The target is a bacterial transcriptional repressor, or possibly one domain of it. The binding site centres on a strand running from its T109 to Y118, flanked by a helix and loop spanning F97 to G108 and by a loop carrying T62 and D64.

Target sequence: MPALKYSRQRESIKRFLMSRYDHPTADTIYLHVREEFPNISLGTVYRNLSLLTELGEIIKITTDGPDRFDGNVKPHSHFLCRKCHSLLDVHLDNESFIDQQAQKNFPGTIDGHSILYYGICSDCSK

Starting design, a 64-residue minibinder: HLGRIRVDIFVRDPRGASLARHRRAMMRFKGETFPLDIVSSEIVATRRGDRVTVRLDIRYRPPQ

In silico complex, binder last:
């Protein structure tokens, strides 16, 4: 069994992300994780975020601004408010149906999808 | 204003898929899964190892 080497720093990053709902940036993650690991570099944080994303243990959400990260890997979607730039979770029924339809005519194996909606959130609406 | 939706599709082992940044997908997105009046779409596939993300950036005219 190929095993990823245990890293206390990587586990701290993952634990922080899994405890939150606000989709923090790498800078926010760095500032928090350095409370436990004062000598951690931002470069190390980026490398671990990239590795965790590649392994499917977290989700990277790219936007027009800095990348954001989500510790919840269960299927769900996101919403970006174009006024306040809040990134919110969206829960849709039956998202697996989209994968099933796409798979019918696609030669690879579809592992899932991610939807990003754009709009104006309720707090920014009057 | 046009509506906007971004859909990323995660694919494993996509036999023969192109990774060109400007590659267009082989099929257009018109209302089959998303019944939207699509004005434009851009499709980009990126590959890392045996995994590909196909990104659809869709602009659509909202219903009247």
């Amino acid at each position: 069994m190929p095993a990823l080497k245990y890293s206390r720093q990587r586990e701290s990053i993952k634990r922080f992300l899994m405890s939150r709902y606000d989709h923090p940036t790498a800078d926010t993650i760095y500032l928090h994780v350095r409370e436990e690991f004062p000598n951690i570099s931002l470069g190390t944080v980026y490398r671990n975020l990239s590795l965790l994303t590649e392994l499917g243990e977290i989700i990277k959400i790219t936007t027009d601004g800095p990348d954001r990260f989500d510790g919840n890997v269960k299927p769900h979607s996101h919403f970006l408010c174009r006024k306040c730039h809040s990134l919110l979770d969206v829960h849709l029924d039956n998202e697996s149906f989209i994968d099933q339809q796409a798979q019918k005519n696609f030669p690879g194996t579809i592992d899932g999808h991610s939807i990003l909606y754009y709009g104006i959130c309720s707090d920014c609406s009057k | 204003h046009l509506g906007r939706i971004r859909v990323d599709i995660f694919v494993r082992d996509p036999r023969g898929a192109s990774l060109a940044r400007h590659r267009r997908a082989m099929m257009r997105f018109k209302g089959e899964t998303f019944p939207l009046d699509i004005v434009s779409s851009e499709i980009v596939a990126t590959r890392r190892g045996d995994r590909v993300t196909v990104r659809l950036d869709i602009r659509y005219r909202p219903p009247q």

The binder's first strand, from R4 to R12, pairs with the target strand through backbone hydrogen bonds, while R51 and R55 reach over from its third strand. Every structure and outcome here is computed, and none has been measured. Each trial alters the current lead, initially the starting design, and is judged against it.

Could you say whether V11I+R55K is a favourable change for binding the target? No, it is predicted to be highly unfavourable. In the current lead, V11 rests against the target's F106 and G108, and R55 hydrogen-bonds to the target's T62. Isoleucine adds a carbon, and lysine keeps the charge with fewer hydrogen-bond donors. Mild as both look, the variant has no reliable binding pose, and the old contacts do not explain why.

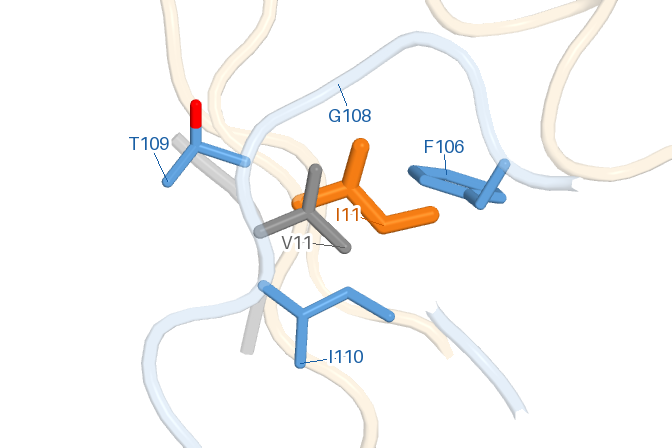
V11I overlaid on the earlier pose near the target's F106, G108 and I110, with the old side chain gray, the new one orange and target residues blue. Here and below, any dashes link polar atoms that lie close in one sampled model; only those that persist from model to model count as bonds in the text.

Is R6L+V11W something I'd regret ordering, binding-wise? Not really; predicted binding is about unchanged, and the current lead stays. L6 gives up arginine's hydrogen bonds to the target's T62, but keeps its backbone bond and packing with L116 and adds Y118. W11 retains the target's F106 and G108 and reaches I110. The binder's R55 also loses its bond to T62, so new nonpolar packing may be offsetting lost polar contacts.

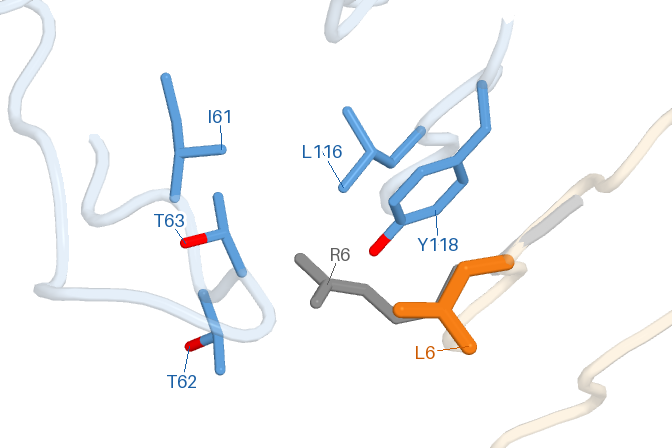
R6L beside the target's T62, L116 and Y118.

If R4M+F10N were made, would binding to the target suffer? Yes, it is expected to suffer badly. The binder's R4 forms a salt bridge with the target's D64 and both hydrogen-bonds to and packs against Y118, while F10 covers the target's G112, H113 and S114. Methionine has no charge and asparagine no ring, so either loss could explain why no dependable complex emerges.

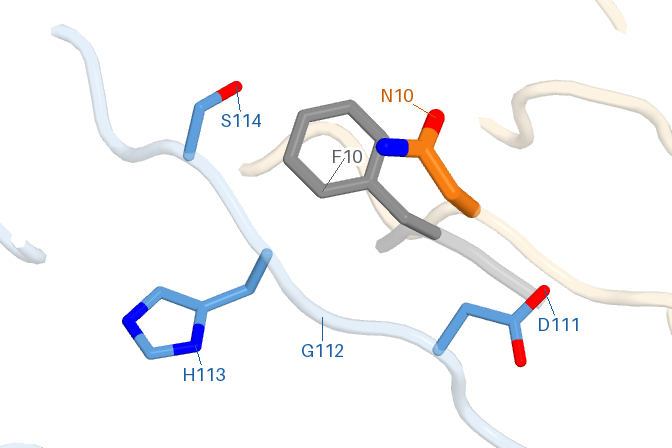
F10N with the target's D111, G112, H113 and S114.

For binding to the target, is the I5V+V11E variant an upgrade or a downgrade? A steep downgrade in the prediction, with no settled pose. Valine shortens the binder side chain that lies against the target's Y117. Glutamate puts a charge beside the target's nonpolar F106 and near its acidic D111. That seems a poor match, though the substitutions are not tested apart.

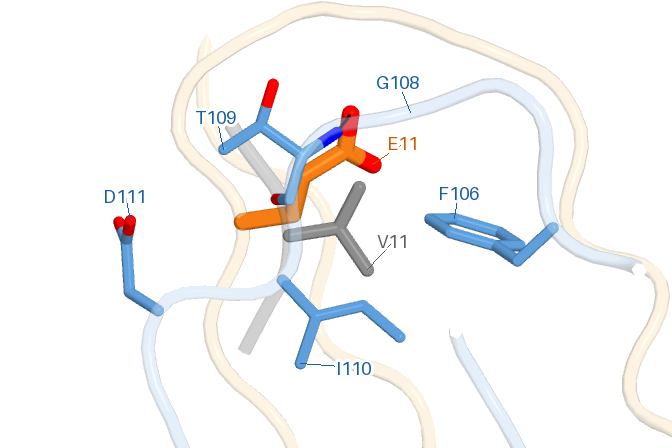
V11E near the target's F106, I110 and D111.

Would the I5T+R55K variant be a stronger or a weaker candidate for binding the target? Far weaker, the modelling suggests, and its placement is uncertain. Threonine brings a hydroxyl to the binder's nonpolar contact with the target's Y117, and lysine again replaces the arginine that bonds to T62. Both positions have already figured in a steep decline, so neither can be singled out.

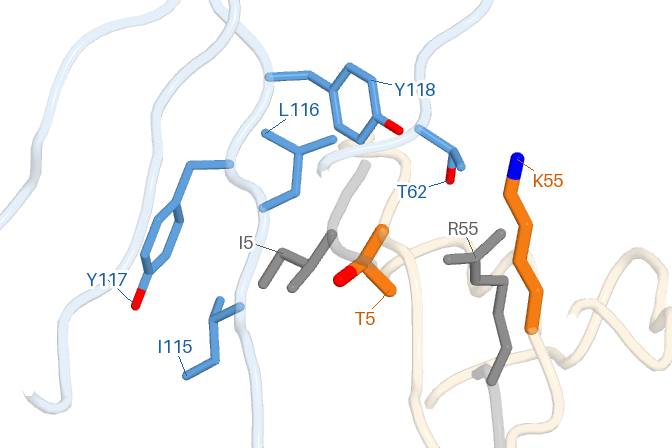
I5T+R55K overlaid on the earlier pose, with the target's T62 and I115 through Y118.

Would V7N+R48Y tighten or loosen the grip on the target? Loosen it greatly, by prediction, leaving no trustworthy pose. The binder's V7 packs against the target's I115 in the middle of the paired strands, whereas R48, on the binder's second strand, only grazes the target's E54. Asparagine is polar and less suited to strands than valine, making V7N the likelier cause.

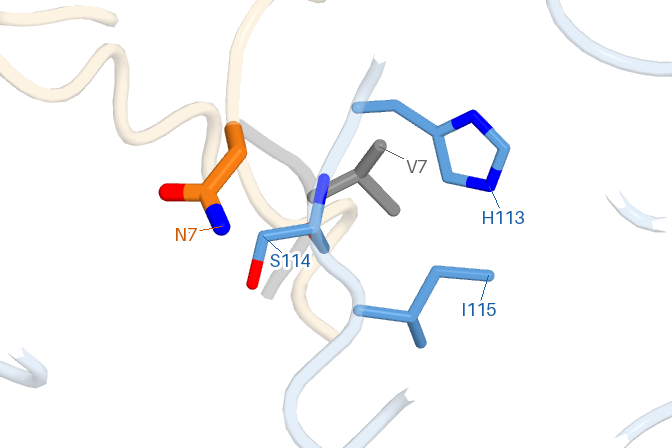
V7N overlaid on the earlier pose beside the target's H113, S114 and I115.

Is R6Y+V11W a favourable change for binding? No, the computed result is much worse, with no reliable complex. This variant differs from the roughly neutral R6L+V11W only at binder position 6, so the drop traces to tyrosine in place of leucine. Its rigid ring may fit poorly by the target's T62 and L116, where arginine and leucine are both accommodated.

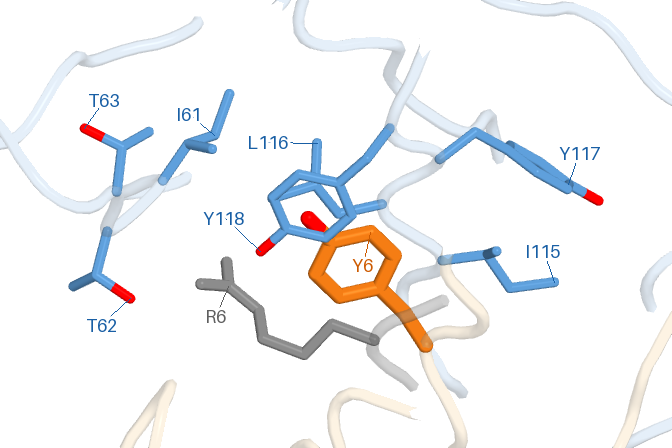
R6Y overlaid on the earlier pose among the target's T62, L116 and Y118.

Would I regret ordering D8I+R12K? Probably; predicted binding gets far worse, and no clear pose remains. The binder's D8 makes a backbone hydrogen bond with the target's S114. R12 makes one with T109 and also forms a salt bridge with the target's D111. Isoleucine could keep the backbone bond and lysine the charge pairing, so these contacts leave the result unexplained.

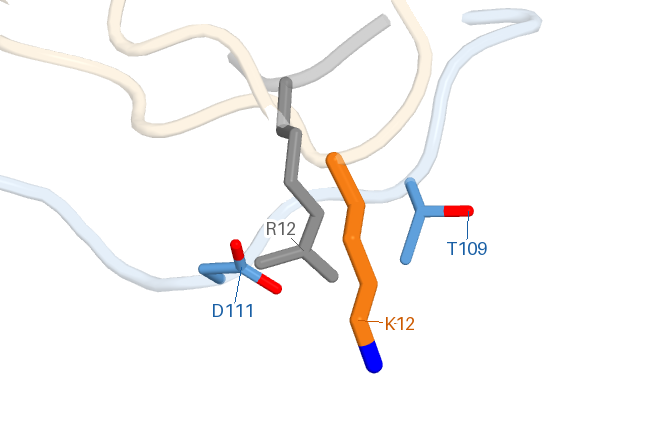
R12K with the target's T109 and D111.

Would binding suffer with R6V+R12N? Yes, severely, according to the prediction, which cannot place the binder with any certainty. Valine is short, branches next to the backbone, and may not reach across the target's L116 as arginine and leucine do. Asparagine at binder position 12 cannot form the salt bridge with the target's D111. Either substitution might be responsible.

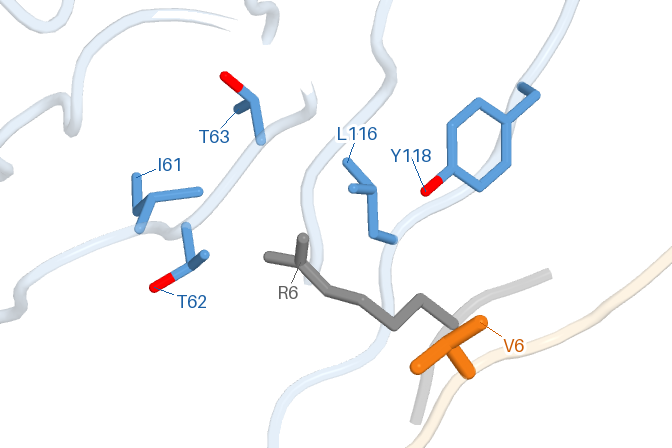
R6V near the target's T62, L116 and Y118.

Is the D8N+R12E variant an upgrade or a downgrade? A large predicted downgrade, without a dependable pose. Asparagine keeps nearly the shape of the binder's D8, opposite the target's S114, but removes its charge. Glutamate turns R12's attraction to the target's D111 into a likely repulsion. That is the more obvious liability, although an effect of D8N cannot be excluded.

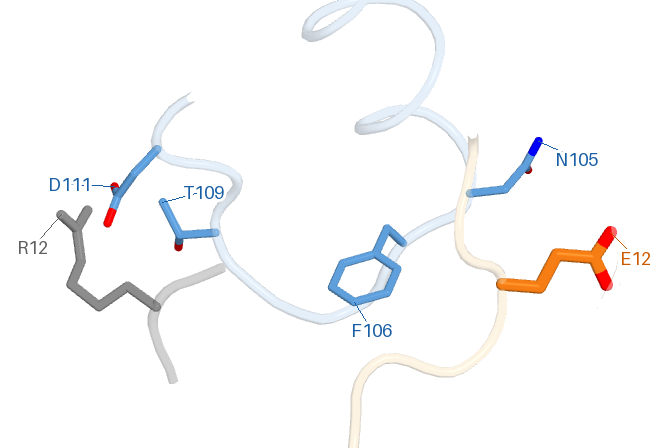
R12E overlaid on the earlier pose, with the target's F106, T109 and D111.

Would D8E+F10Y make a stronger or a weaker candidate? Much weaker, it seems from the modelling, which finds no convincing placement. The binder gains just a methylene opposite the target's S114 and a hydroxyl on the ring covering G112 through S114. The ring may have little room to spare, or aspartate may matter beyond its backbone bond; the contacts cannot decide.

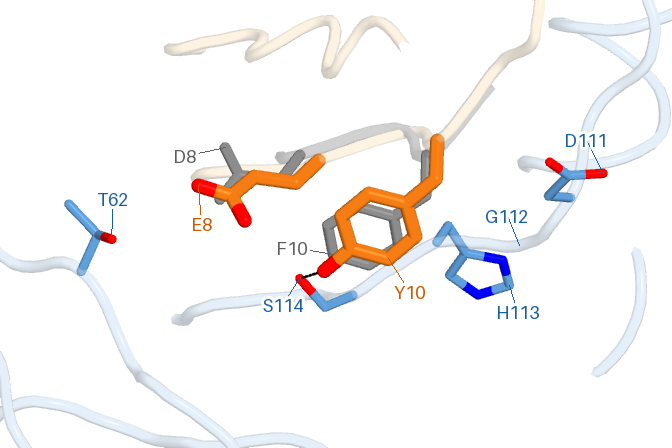
D8E+F10Y with the target's T62 and D111 through S114.

Would R6I+F34Y tighten or loosen the grip? It is predicted to loosen it sharply, with the pose left in doubt. The binder's F34 sits in a loop with no lasting target contact, so suspicion falls on position 6. Isoleucine cannot make arginine's bonds to the target's T62, but neither can leucine. Its branch beside the backbone, shared with valine, may be the difficulty.

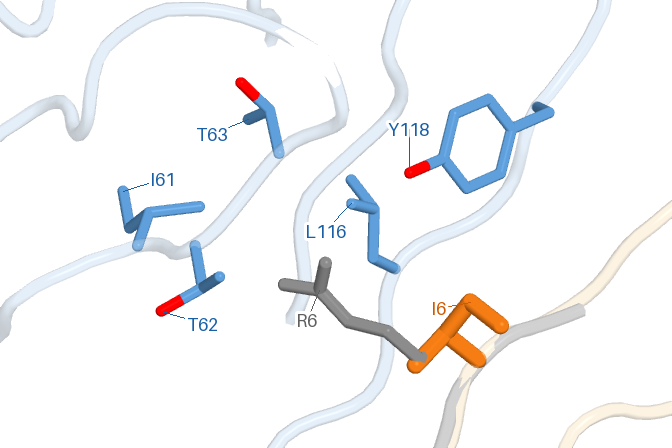
R6I beside the target's T62, L116 and Y118.

Could R4I+R55N be a favourable change? No, it is computed to be strongly unfavourable, and no reliable pose appears. Isoleucine cannot supply R4's salt bridge with the target's D64 or its side-chain hydrogen bond to Y118. Asparagine may be too short to reach the target's T62 from the binder's third strand. That bond was lost harmlessly alongside R6L+V11W, which tentatively points toward R4I.

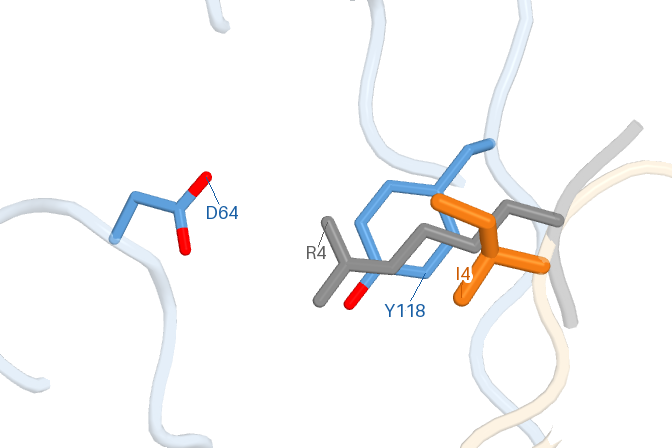
R4I overlaid on the earlier pose near the target's D64 and Y118.

Is V11A+R51E an order I'd regret? No, it improves predicted binding and becomes the current lead. A11 touches the target's F106 and I110 rather than F106 and G108, while E51 gives up the salt bridge with the target's D111. The binder's I5, I9 and A17 gain packing against the target's I115, A102 and P107, respectively, though R12 stops packing on T109. A smaller side chain may let the binder settle closer, but neither substitution can take sole credit.

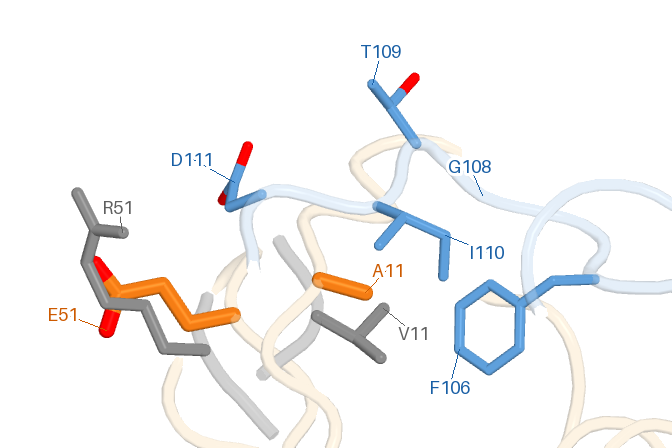
V11A+R51E with the target's F106, G108, I110 and D111.

If H1Q+V44R were made, would binding suffer? No, it is predicted to improve, and this variant becomes the current lead, retaining V11A+R51E. Neither binder position, one in the terminal loop and one on the second strand, holds a steady target contact before or after. Elsewhere, the binder's I9 and F29 gain packing on the target's F106 and E32 hydrogen-bonds to N105, while A11 loses F106 and I110 and H22 loses F106. The effect appears indirect, and its cause is unclear.

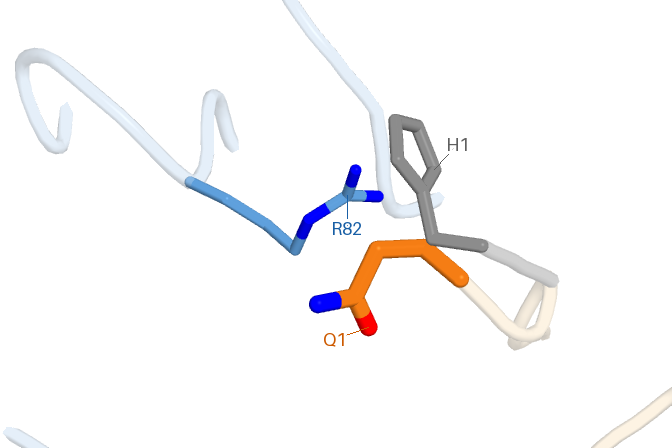
H1Q shown with the target's R82.

Is the D8A+R28H variant an upgrade or a downgrade for binding? A major downgrade in the modelling, with no credible pose. R28, on the binder's helix, only brushes the target's N105, and alanine could in principle keep D8's backbone bond with the target's S114. Yet every replacement of D8 has accompanied a steep decline, hinting at a role for its side chain that the contacts do not reveal.

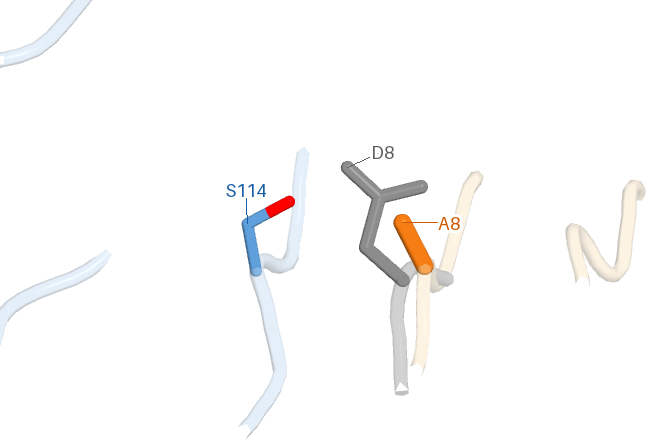
D8A opposite the target's S114.

Would I5L+M26R be a stronger or a weaker candidate? Weaker, the prediction suggests. L5 keeps the contact with the target's Y117 and adds I115, but R26, on the binder's helix, abandons methionine's packing against the target's F106. The binder's A11 and D13 pick up F106 as I9 loses it, and R4 loses its backbone bond with the target's Y118. Putting a charge at a nonpolar contact is a plausible cause, though I5L may contribute.

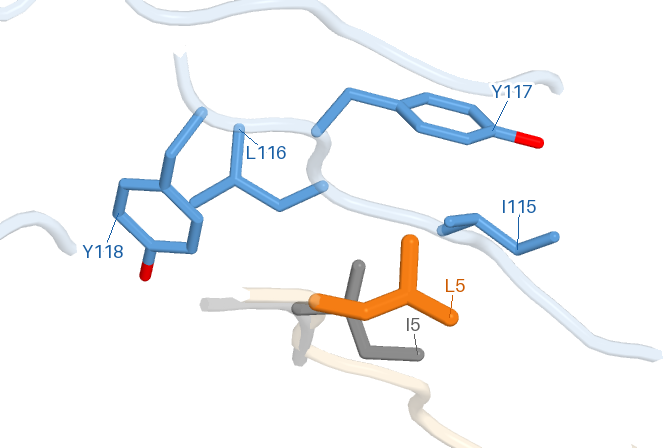
I5L against the target's I115 through Y118.

Would R4Y+F10H tighten or loosen the grip on the target? Loosen it considerably, in the computed complex. Y4 keeps its packing and backbone bond with the target's Y118 but loses the side-chain hydrogen bond and the D64 salt bridge, which the binder's R6 takes over. H10 keeps its backbone bonds, yet its smaller, more polar ring no longer packs on the target's P75 or S114. Strand pairing survives, suggesting that these side chains add something the backbone cannot.

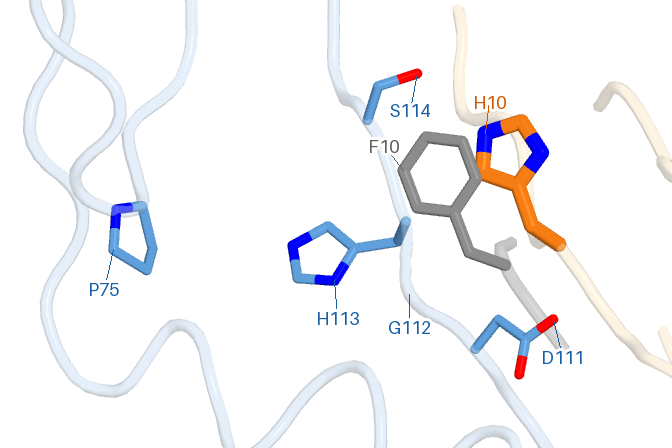
F10H with the target's P75 and D111 through S114.

Could you say whether R12K+F29K is favourable for binding? No, it is predicted to be unfavourable, and the current lead stays. K12 keeps the backbone bond with the target's T109 and forms a salt bridge with D111. On the binder's helix, however, F29 had nestled against the target's I98, Q101, A102 and F106, whereas K29 merely skims Q101 and K104. The binder's I9 and V54 also lose F106, although H22 regains it. Removing the aromatic ring seems the likelier cost.

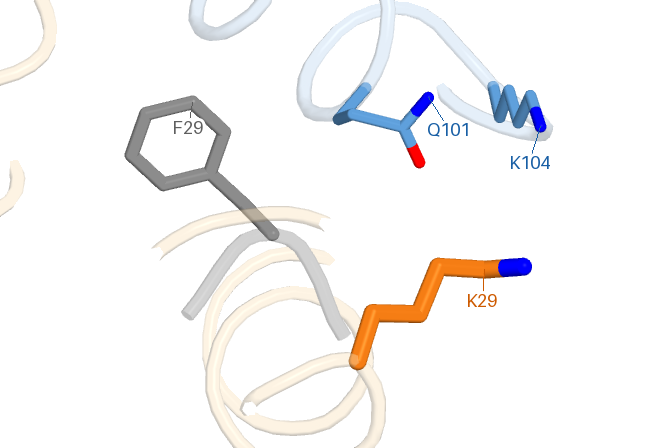
F29K near the target's Q101 and K104, with the earlier binder overlaid on the new pose.

The best design overall carries H1Q+V11A+V44R+R51E. It is predicted to bind far better than the starting design, and its modelled interface is well defined.

Final sequence: QLGRIRVDIFARDPRGASLARHRRAMMRFKGETFPLDIVSSEIRATRRGDEVTVRLDIRYRPPQ

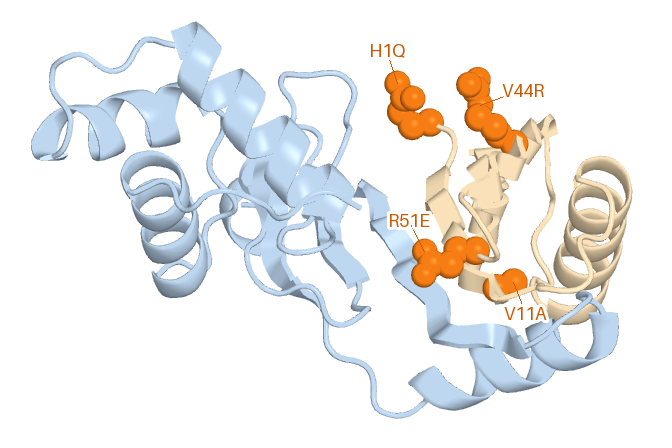
The final complex, with the target pale blue, the binder pale orange and the side chains that differ from the start as orange spheres.

The predictions favour a binder that pairs a strand with the target's T109 to Y118, using backbone bonds from positions 4, 6, 8, 10 and 12. Along it, they favour arginine at 4 for the target's D64 and Y118, phenylalanine at 10 for P75 and G112 through S114, and a positive side chain at 12 beside D111. Binder position 6 accepts arginine or, alongside V11W, leucine, and position 8 is best left as aspartate. Nonpolar I5, V7 and I9 meet the target's Y117, I115 and I110, respectively.

The predictions also favour nonpolar cover around the target's F106, supplied by the binder's I9, A25, M26, F29 and V54. Alanine suits binder position 11 in combination with R51E, and R51's salt bridge appears dispensable. R55, which bonds to the target's T62, is safest retained.

What they disfavour includes charges at binder positions 26 and 29, acid at 11 or 12, polar residues at 5 and 7, tyrosine, valine or isoleucine at 6, and the tested replacements of R4, D8 and F10. Because substitutions came in pairs, most of these preferences remain inferences.